Biochemist: A leucine at the end of a helix, flanked by a glutamate and a glycine, marks this site on an acetyltransferase (GNAT) family protein from Hyphomicrobiales.

The target sequence is: MSADITIRKAEADHAREVEACARAAYEKFVPLIGREPAPMVADFARQIARGIVEIAVDPAGRVAGFMVRYPRGAHLHIENLAIHPAFQGQGLGTRLLRRAEDTARELGLTTLELYTNAKMSEALAFYPARGFVEIDRRWEAGFDRVYFRKDLPDRTS

The starting minibinder, 89 residues long, is: MSQEELIRKYDRAFREFYEENREKVRDNKELLDLVLENIRKLLEELDDEAFRWILMIAAARFLRRYAKENGVSREELQKLQQSVFEYLL

Modelled complex:
């Protein structure tokens, strides 16, 4: 299943499927948070046009997941990482994170950073399991945001 | 043309522009000015915002090579790269 998934640059004709993937992945959090989270309702067509989106696609061309990331200061910022519910549990989030690490190294960046809502309990377990550490927690815009950072070791063979 | 082929193409373009103007580059500020001038000219020819990402990676590769060849410290390299990224974002 996961072995048949490829990760590639998103193109303009993927915008509607990326939007659908984001809505499917985040809709369960709307009642917990009390509103649609920002990563659910972003302007995905614009982000794709900027070249900052990668997608995980199955052989049928369906978007199984995606990531939005770009340099910010001295780190690669991960703005969005979502896996469609039908494709969860297959290690796709880890594969997208490994791609982000490669991208950071290619850009000469030594860290990854992100934040997530404290009510997104899956994310709070996911990132530490993959070497991220909590560096801050802020109450912002009515949300409890948890900030994560991962320092990247030098590449080895 | 693949993304990697485009990145290599523009890495080469940065090197060629530098070689044409190397006598003007006496410090890291003048190097940065030259790289940003090259980026500006390339963006005038390119009509796809996605090329900004390709140029970020290509410029980063060129700057890492330059730093190795010219003894630019890791700290100064990071400053150069951050300035390029801020310009392209």
């Amino acid at each position: 299943m996961s072995a048949d998934i490829t990760i590639r640059k998103a193109e303009a004709d993927h915008a509607r499927e990326v939007e659908a993937c984001a809505r499917a992945a985040y809709e369960k959090f709307v009642p917990l948070i009390g509103r649609e989270p920002a990563p659910m309702v972003a302007d995905f067509a614009r982000q794709i046009a900027r070249g900052i989106v990668e997608i995980a696609v199955d052989p049928a061309g369906r978007v199984a997941g995606f990531m939005v990331r770009y340099p910010r200061g001295a780190h690669l910022h991960i703005e969005n990482l979502a896996i469609h519910p039908a494709f969860q549990g297959q290690g796709l989030g880890t594969r997208l994170l490994r791609r982000a690490e490669d991208t950071a190294r290619e850009l000469g960046l030594t860290t990854l950073e992100l934040y997530t809502n404290a009510k997104m309990s899956e994310a709070l377990a996911f990132y530490p399991a993959r070497g991220f550490v909590e560096i801050d927690r802020r109450w912002e815009a009515g949300f409890d945001r948890v900030y994560f950072r991962k320092d990247l070791p030098d590449r080895t063979s | 043309m693949s993304q990697e082929e485009l990145i290599r193409k523009y890495d080469r373009a940065f090197r060629e522009f530098y070689e044409e103007n190397r006598e003007k580059v006496r410090d890291n500020k003048e190097l940065l000015d030259l790289v940003l001038e090259n980026i500006r000219k390339l963006l005038e020819e390119l009509d796809d915002e996605a090329f900004r990402w390709i140029l970020m990676i290509a410029a980063a590769r060129f700057l890492r090579r330059y730093a190795k060849e010219n003894g630019v410290s890791r700290e100064e390299l990071q400053k150069l790269q951050q300035s390029v990224f801020e310009y392209l974002l």

How do they meet?

Structural biologist: All the structures and binding changes here are computed from modelled interfaces, not measured. That leucine is target L107, and binder W53, I57 and A60 in helix 3 gather around it with F85 from helix 4. Binder W53, M56, F85 and L89 rest against target P71, on a strand. Binder E49 and R61 form salt bridges with target R46 and E106, respectively. Each mutant is compared with the template, the best design so far.

Biochemist: What do the binder replacements R64D and L89M do?

Structural biologist: Predicted binding is greatly reduced. In the template, R64 in helix 3 grazes target R105 through G108, and the terminal L89 lies against target Y70 and P71. The mutant has no reliable placement. Aspartate may be repelled by target E106, but its effect can't be separated from the methionine's.

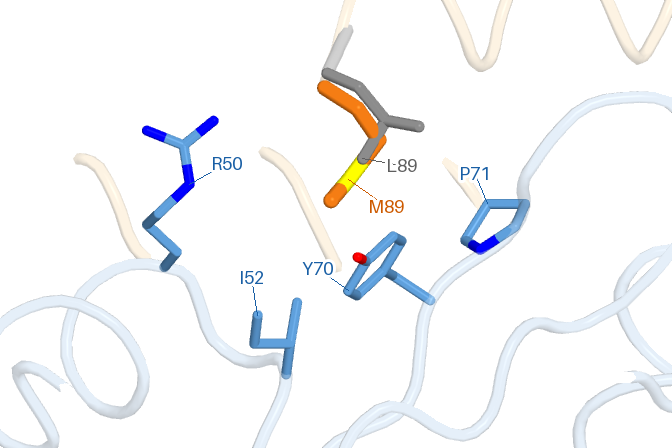
L89M is shown with the old side chain gray, the new one orange, and target R50, I52, Y70 and P71 blue. Here and below, any dashes link polar atoms that lie close in one sampled model; the description keeps to bonds found in a majority of the models.

Biochemist: What about Q3E with A50S?

Structural biologist: The pair is predicted to be helpful, and both enter the template. Position 3 in helix 1 only brushes target K9, before and after. In helix 3, S50 turns a marginal contact with target A49 into a hydrogen bond between backbones. Binder E49 also gains target R50, and W53 gains target G51. Since that bond doesn't use serine's hydroxyl, the segment may simply sit more snugly.

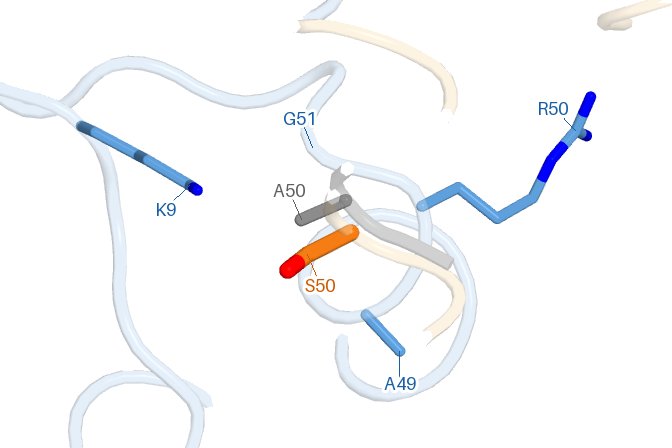
A50S is shown with target K9, A49, R50 and G51.

Biochemist: And E3D with E4L, both in helix 1?

Structural biologist: They are predicted to be very harmful. Neither new residue holds a target contact, binder E49 loses target R46 and R50, and the S50 hydrogen bond disappears. Removing E4 from beside the like-charged target E106 looks attractive, but any relief seems outweighed by those losses.

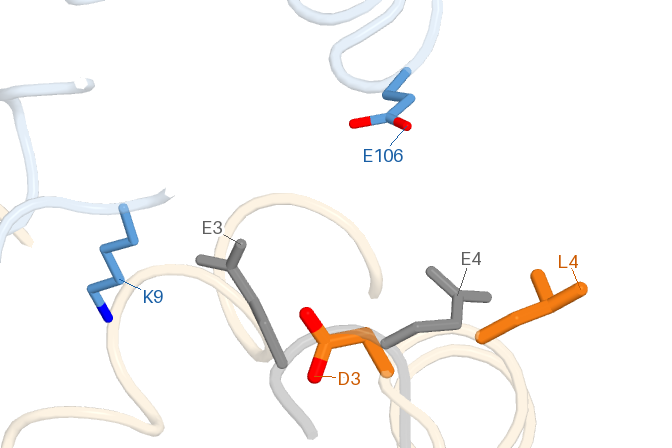
E3D and E4L are shown with target K9 and E106.

Biochemist: How does Q81F with L89D fare?

Structural biologist: Predicted binding is sharply reduced. Q81 in helix 4 only skims target L107 and G108, while L89 covers target P71. The mutant's position is uncertain, though a carboxylate would plausibly be a poor partner for the nonpolar proline ring.

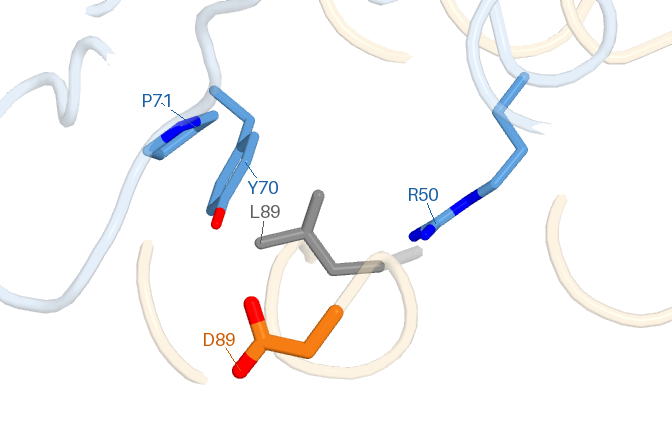
L89D is shown with target R50, Y70 and P71, with the mutant laid onto the template's pose.

Biochemist: What happens with R61N and Q82Y?

Structural biologist: This mutant is predicted to be very harmful to binding, and no dependable complex emerges. Asparagine can't keep R61's salt bridge with target E106. Q82 in helix 4 lies against target G73, where a tyrosine ring may be too bulky. Either could be responsible.

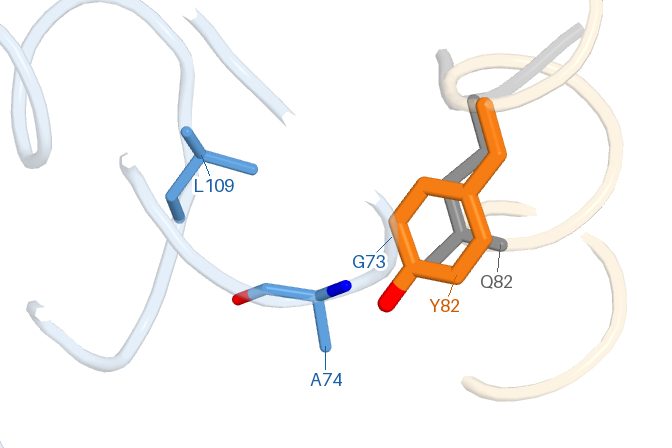
Q82Y is shown with target G73, A74 and L109.

Biochemist: And R64L with Q82M?

Structural biologist: Predicted binding is reduced. In this template R64 donates a hydrogen bond to the backbone of target E106, which leucine's side chain can't do, and L64 makes no lasting contact. M82 keeps the contact with target G73. Binder W53 gains target L107, but E49 loses its bridge to target R46, so the missing polar links may account for the drop.

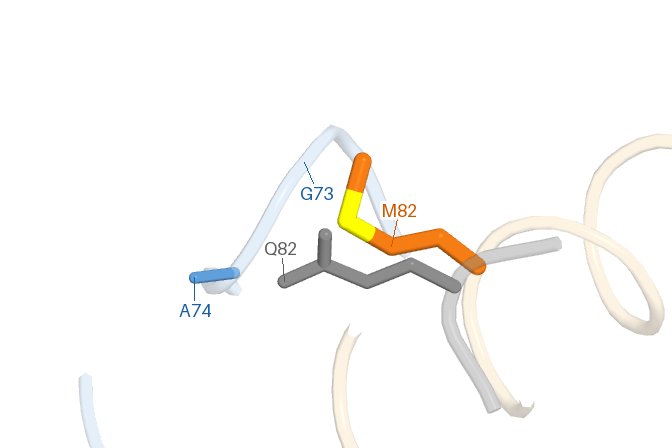
Q82M is shown with target G73 and A74.

Biochemist: What comes of I57F with Q82V?

Structural biologist: Predicted binding is improved, and this becomes the template. Where I57 leans only on target E106, F57 spreads across T103, E106 and L107. V82 still meets target G73, while binder R61 gives up its salt bridge to E106. The ring's broader cover of the target helix may more than repay that loss, though valine could contribute too.

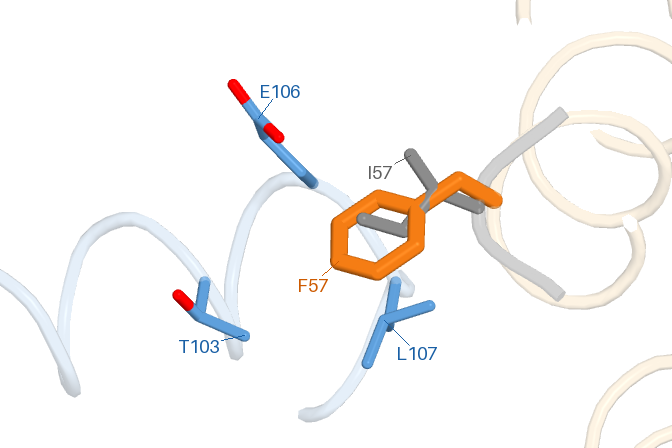
I57F is shown with target T103, E106 and L107.

Biochemist: How about V82E with L89Q?

Structural biologist: Together they are predicted to be highly harmful. The template sets V82 against target G73 and L89 against target P71, whereas the mutant can't be placed with confidence. Both replacements put polar groups where hydrocarbon meets the target, probably making it costlier to shed water there.

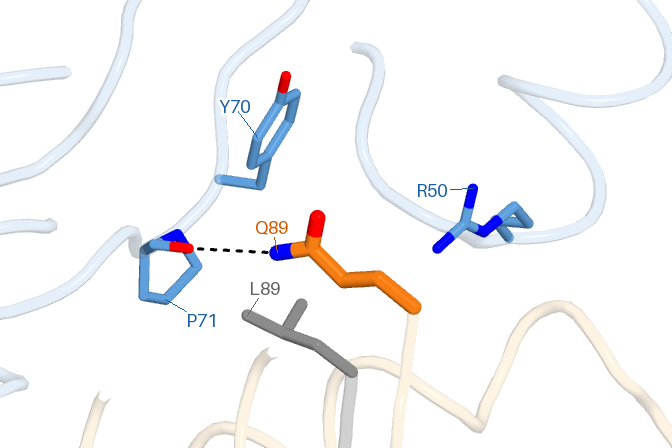
L89Q is shown with target R50, Y70 and P71.

Biochemist: What do E3S and F85L do?

Structural biologist: They are predicted to be harmful. In the current template E3 forms a salt bridge with target K9, and serine loses that contact. L85 keeps the same partners as F85, target P71, L107 and L109, and binder Q78 gains a hydrogen bond to target T110. The lost bridge is the visible cost, although leucine may also fill the patch less fully.

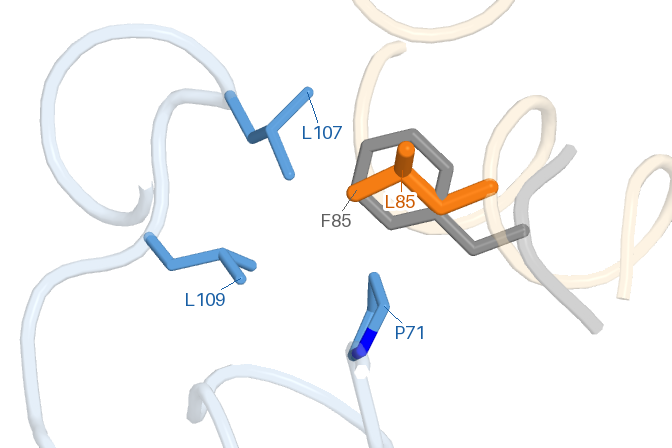
F85L is shown with target P71, L107 and L109.

Biochemist: And A60M with R74N?

Structural biologist: Predicted binding is greatly reduced, with no trustworthy arrangement of the chains. A60 sits directly against target L107, perhaps leaving no room for methionine. R74 in helix 4 pairs with target D154, and a neutral asparagine can't supply that salt bridge.

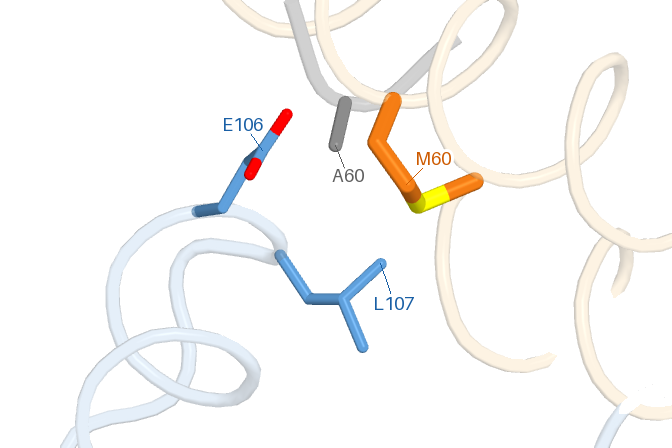
A60M is shown with target E106 and L107.

Biochemist: What about S50D with M56I?

Structural biologist: That combination is predicted to be very harmful. Position 50 stays in light contact with target A49 and R50. Position 56 trades target P71 for L107, and binder W53 loses target T103. Binder R61 regains its bridge to target E106 and Q81 bonds to the L107 backbone, but binder E4 approaches the like-charged E106. Branched isoleucine may seat helix 3 differently, though these mixed changes don't clearly explain so large a drop.

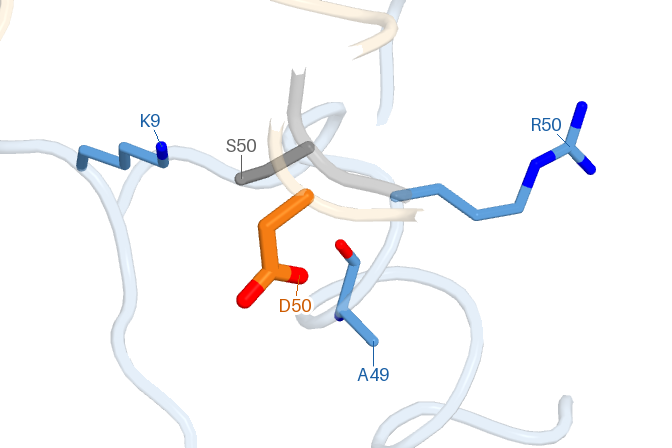
S50D is shown with target K9, A49 and R50.

Biochemist: How do E3K and F57D turn out?

Structural biologist: Predicted binding is severely reduced, and the mutant finds no convincing pose. Lysine puts a positive charge where E3 pairs with target K9. Aspartate removes the ring covering target T103, E106 and L107, and brings a negative charge toward E106. Repulsion at both sites is a reasonable inference.

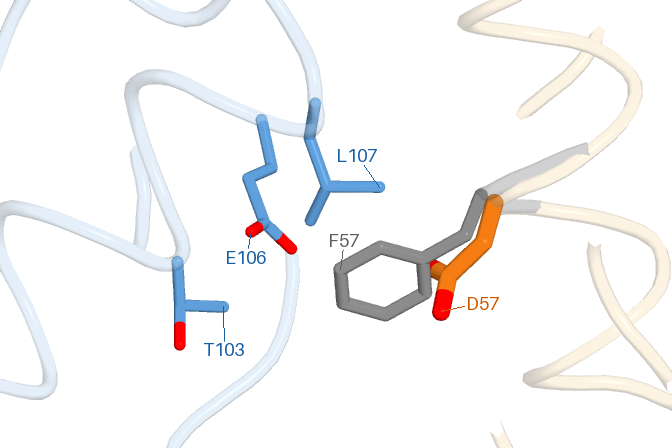
F57D is shown with target T103, E106 and L107, with the mutant laid onto the template's pose.

Biochemist: And E49D with R74L?

Structural biologist: These are predicted to be harmful. From its loop, binder E49 bridges to target R46 and lies against R50, but D49 merely grazes target A49. The charge is the same, so the shorter reach probably matters. L74 also loses the bridge to target D154, which may share the blame.

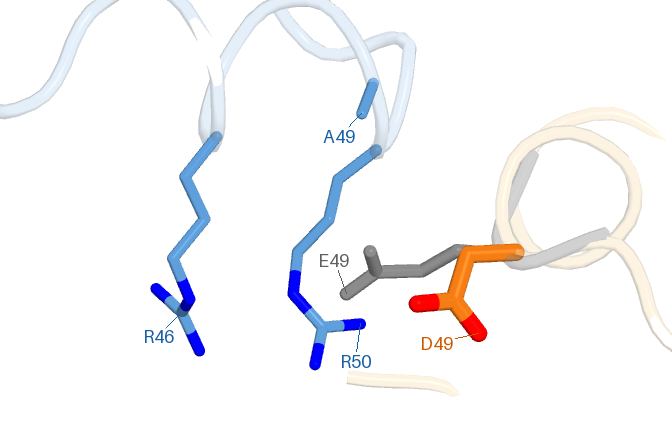
E49D is shown with target R46, A49 and R50.

Biochemist: What follows from E3H and Q78E?

Structural biologist: Predicted binding is much reduced. Histidine loses the bridge to target K9. Q78 in helix 4 rests on target A74, which E78 hardly reaches, and binder W53 loses target T103. A charge may be unwelcome beside that alanine, but neither replacement is tested alone.

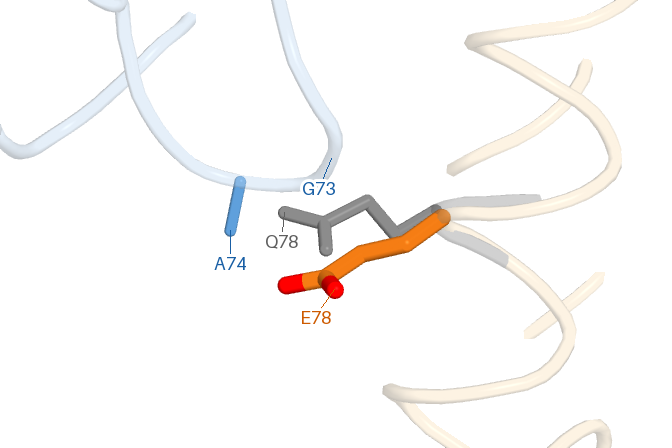
Q78E is shown with target G73 and A74, with the old binder laid onto the new pose.

Biochemist: What about E49W with F57R?

Structural biologist: The pair is predicted to be harmful. W49 keeps contact with target R50 but forfeits the R46 bridge. R57 retains only target E106, without forming a salt bridge. Binder W53 gains a hydrogen bond to the R50 backbone while leaving target R69 and Y70, and binder E3 loses its bridge to target K9. The new bond apparently doesn't cover those losses.

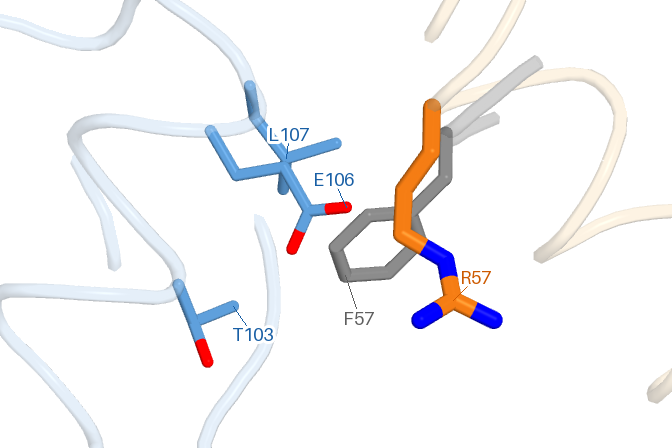
F57R is shown with target T103, E106 and L107.

Biochemist: How does L46N with Q81I fare?

Structural biologist: It is predicted to be helpful, and both are carried forward. Binder position 46, in a loop, has no stable target contact either way. I81 settles against target G108, which glutamine only brushes. Binder R64 gains a hydrogen bond to the backbone of target R105, while W53 loses target T103. Glycine leaves its backbone accessible, which may suit isoleucine, though an indirect effect of N46 is possible.

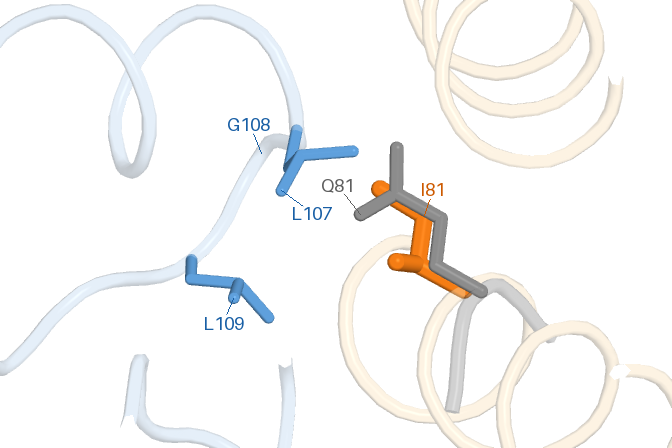
Q81I is shown with target L107, G108 and L109.

Biochemist: And F51I with Q78L?

Structural biologist: Predicted binding is improved, so the template takes both. Binder position 51 in helix 3 makes no persistent target contact with either residue. L78 rests on target A74 as glutamine does, and is plausibly a better match for its methyl group. Binder E49 gains target A49, and W53 recovers target T103 while leaving P71. The credit can't be divided between the replacements.

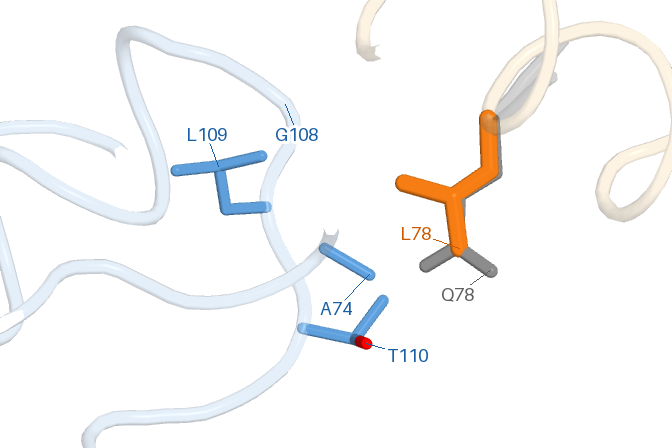
Q78L is shown with target A74, G108, L109 and T110.

Biochemist: What do E49Q and F57Y do?

Structural biologist: They are predicted to be very harmful. Neutral Q49 lies against target R50 without the R46 bridge. Y57 keeps target E106 and L107 but loses T103. Binder W53 shifts its hydrogen bond from the backbone of target G51 to that of R50 and leaves R69 and T103, although it and L89 regain target P71. The lost charge, the added hydroxyl or both may displace helix 3.

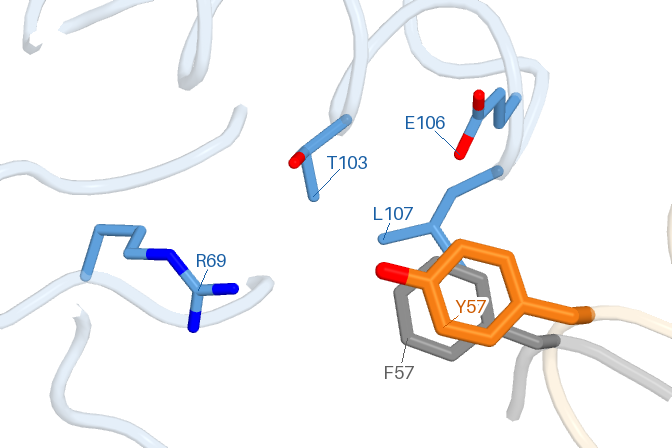
F57Y is shown with target R69, T103, E106 and L107.

Biochemist: Which design comes out best overall?

Structural biologist: The template carrying Q3E, L46N, A50S, F51I, I57F, Q78L, Q81I and Q82V. Its predicted binding is greatly improved over the start, and its interface is modelled with confidence.

Its sequence is: MSEEELIRKYDRAFREFYEENREKVRDNKELLDLVLENIRKLLEENDDESIRWILMFAAARFLRRYAKENGVSREELLKLIVSVFEYLL

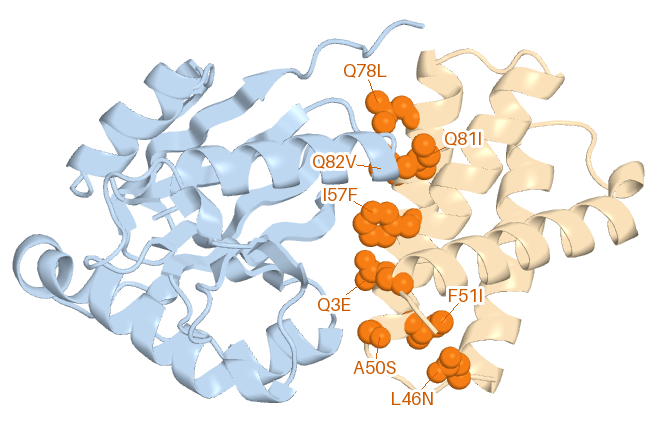
The whole final complex is shown with the target pale blue, the binder pale orange, and side chains that differ from the start as orange spheres.

Biochemist: So what does this target want from a binder?

Structural biologist: The predictions favor a nonpolar core around target L107 and P71, built from binder M56, a small A60, and phenylalanines at 57 and 85. Beside it, W53 lies among target I52, R69, Y70 and T103 and bonds to the G51 backbone, though no mutant tests it directly. Along helix 4, they favor aliphatic side chains at 78, 81 and 82 against the small target loop residues A74, G108 and G73.

Around the rim, they favor long, charged side chains: binder E3 for target K9, E49 for target R46, R74 for target D154, and R64 for the backbone of target R105 and E106.

Because the replacements come in pairs, individual preferences remain inferences. Still, the predictions argue against shortening, neutralizing or reversing those rim charges, putting polar groups at 57 or 89, placing acids at 78 or 82, and crowding 60 with a long side chain or 81 and 82 with aromatic rings.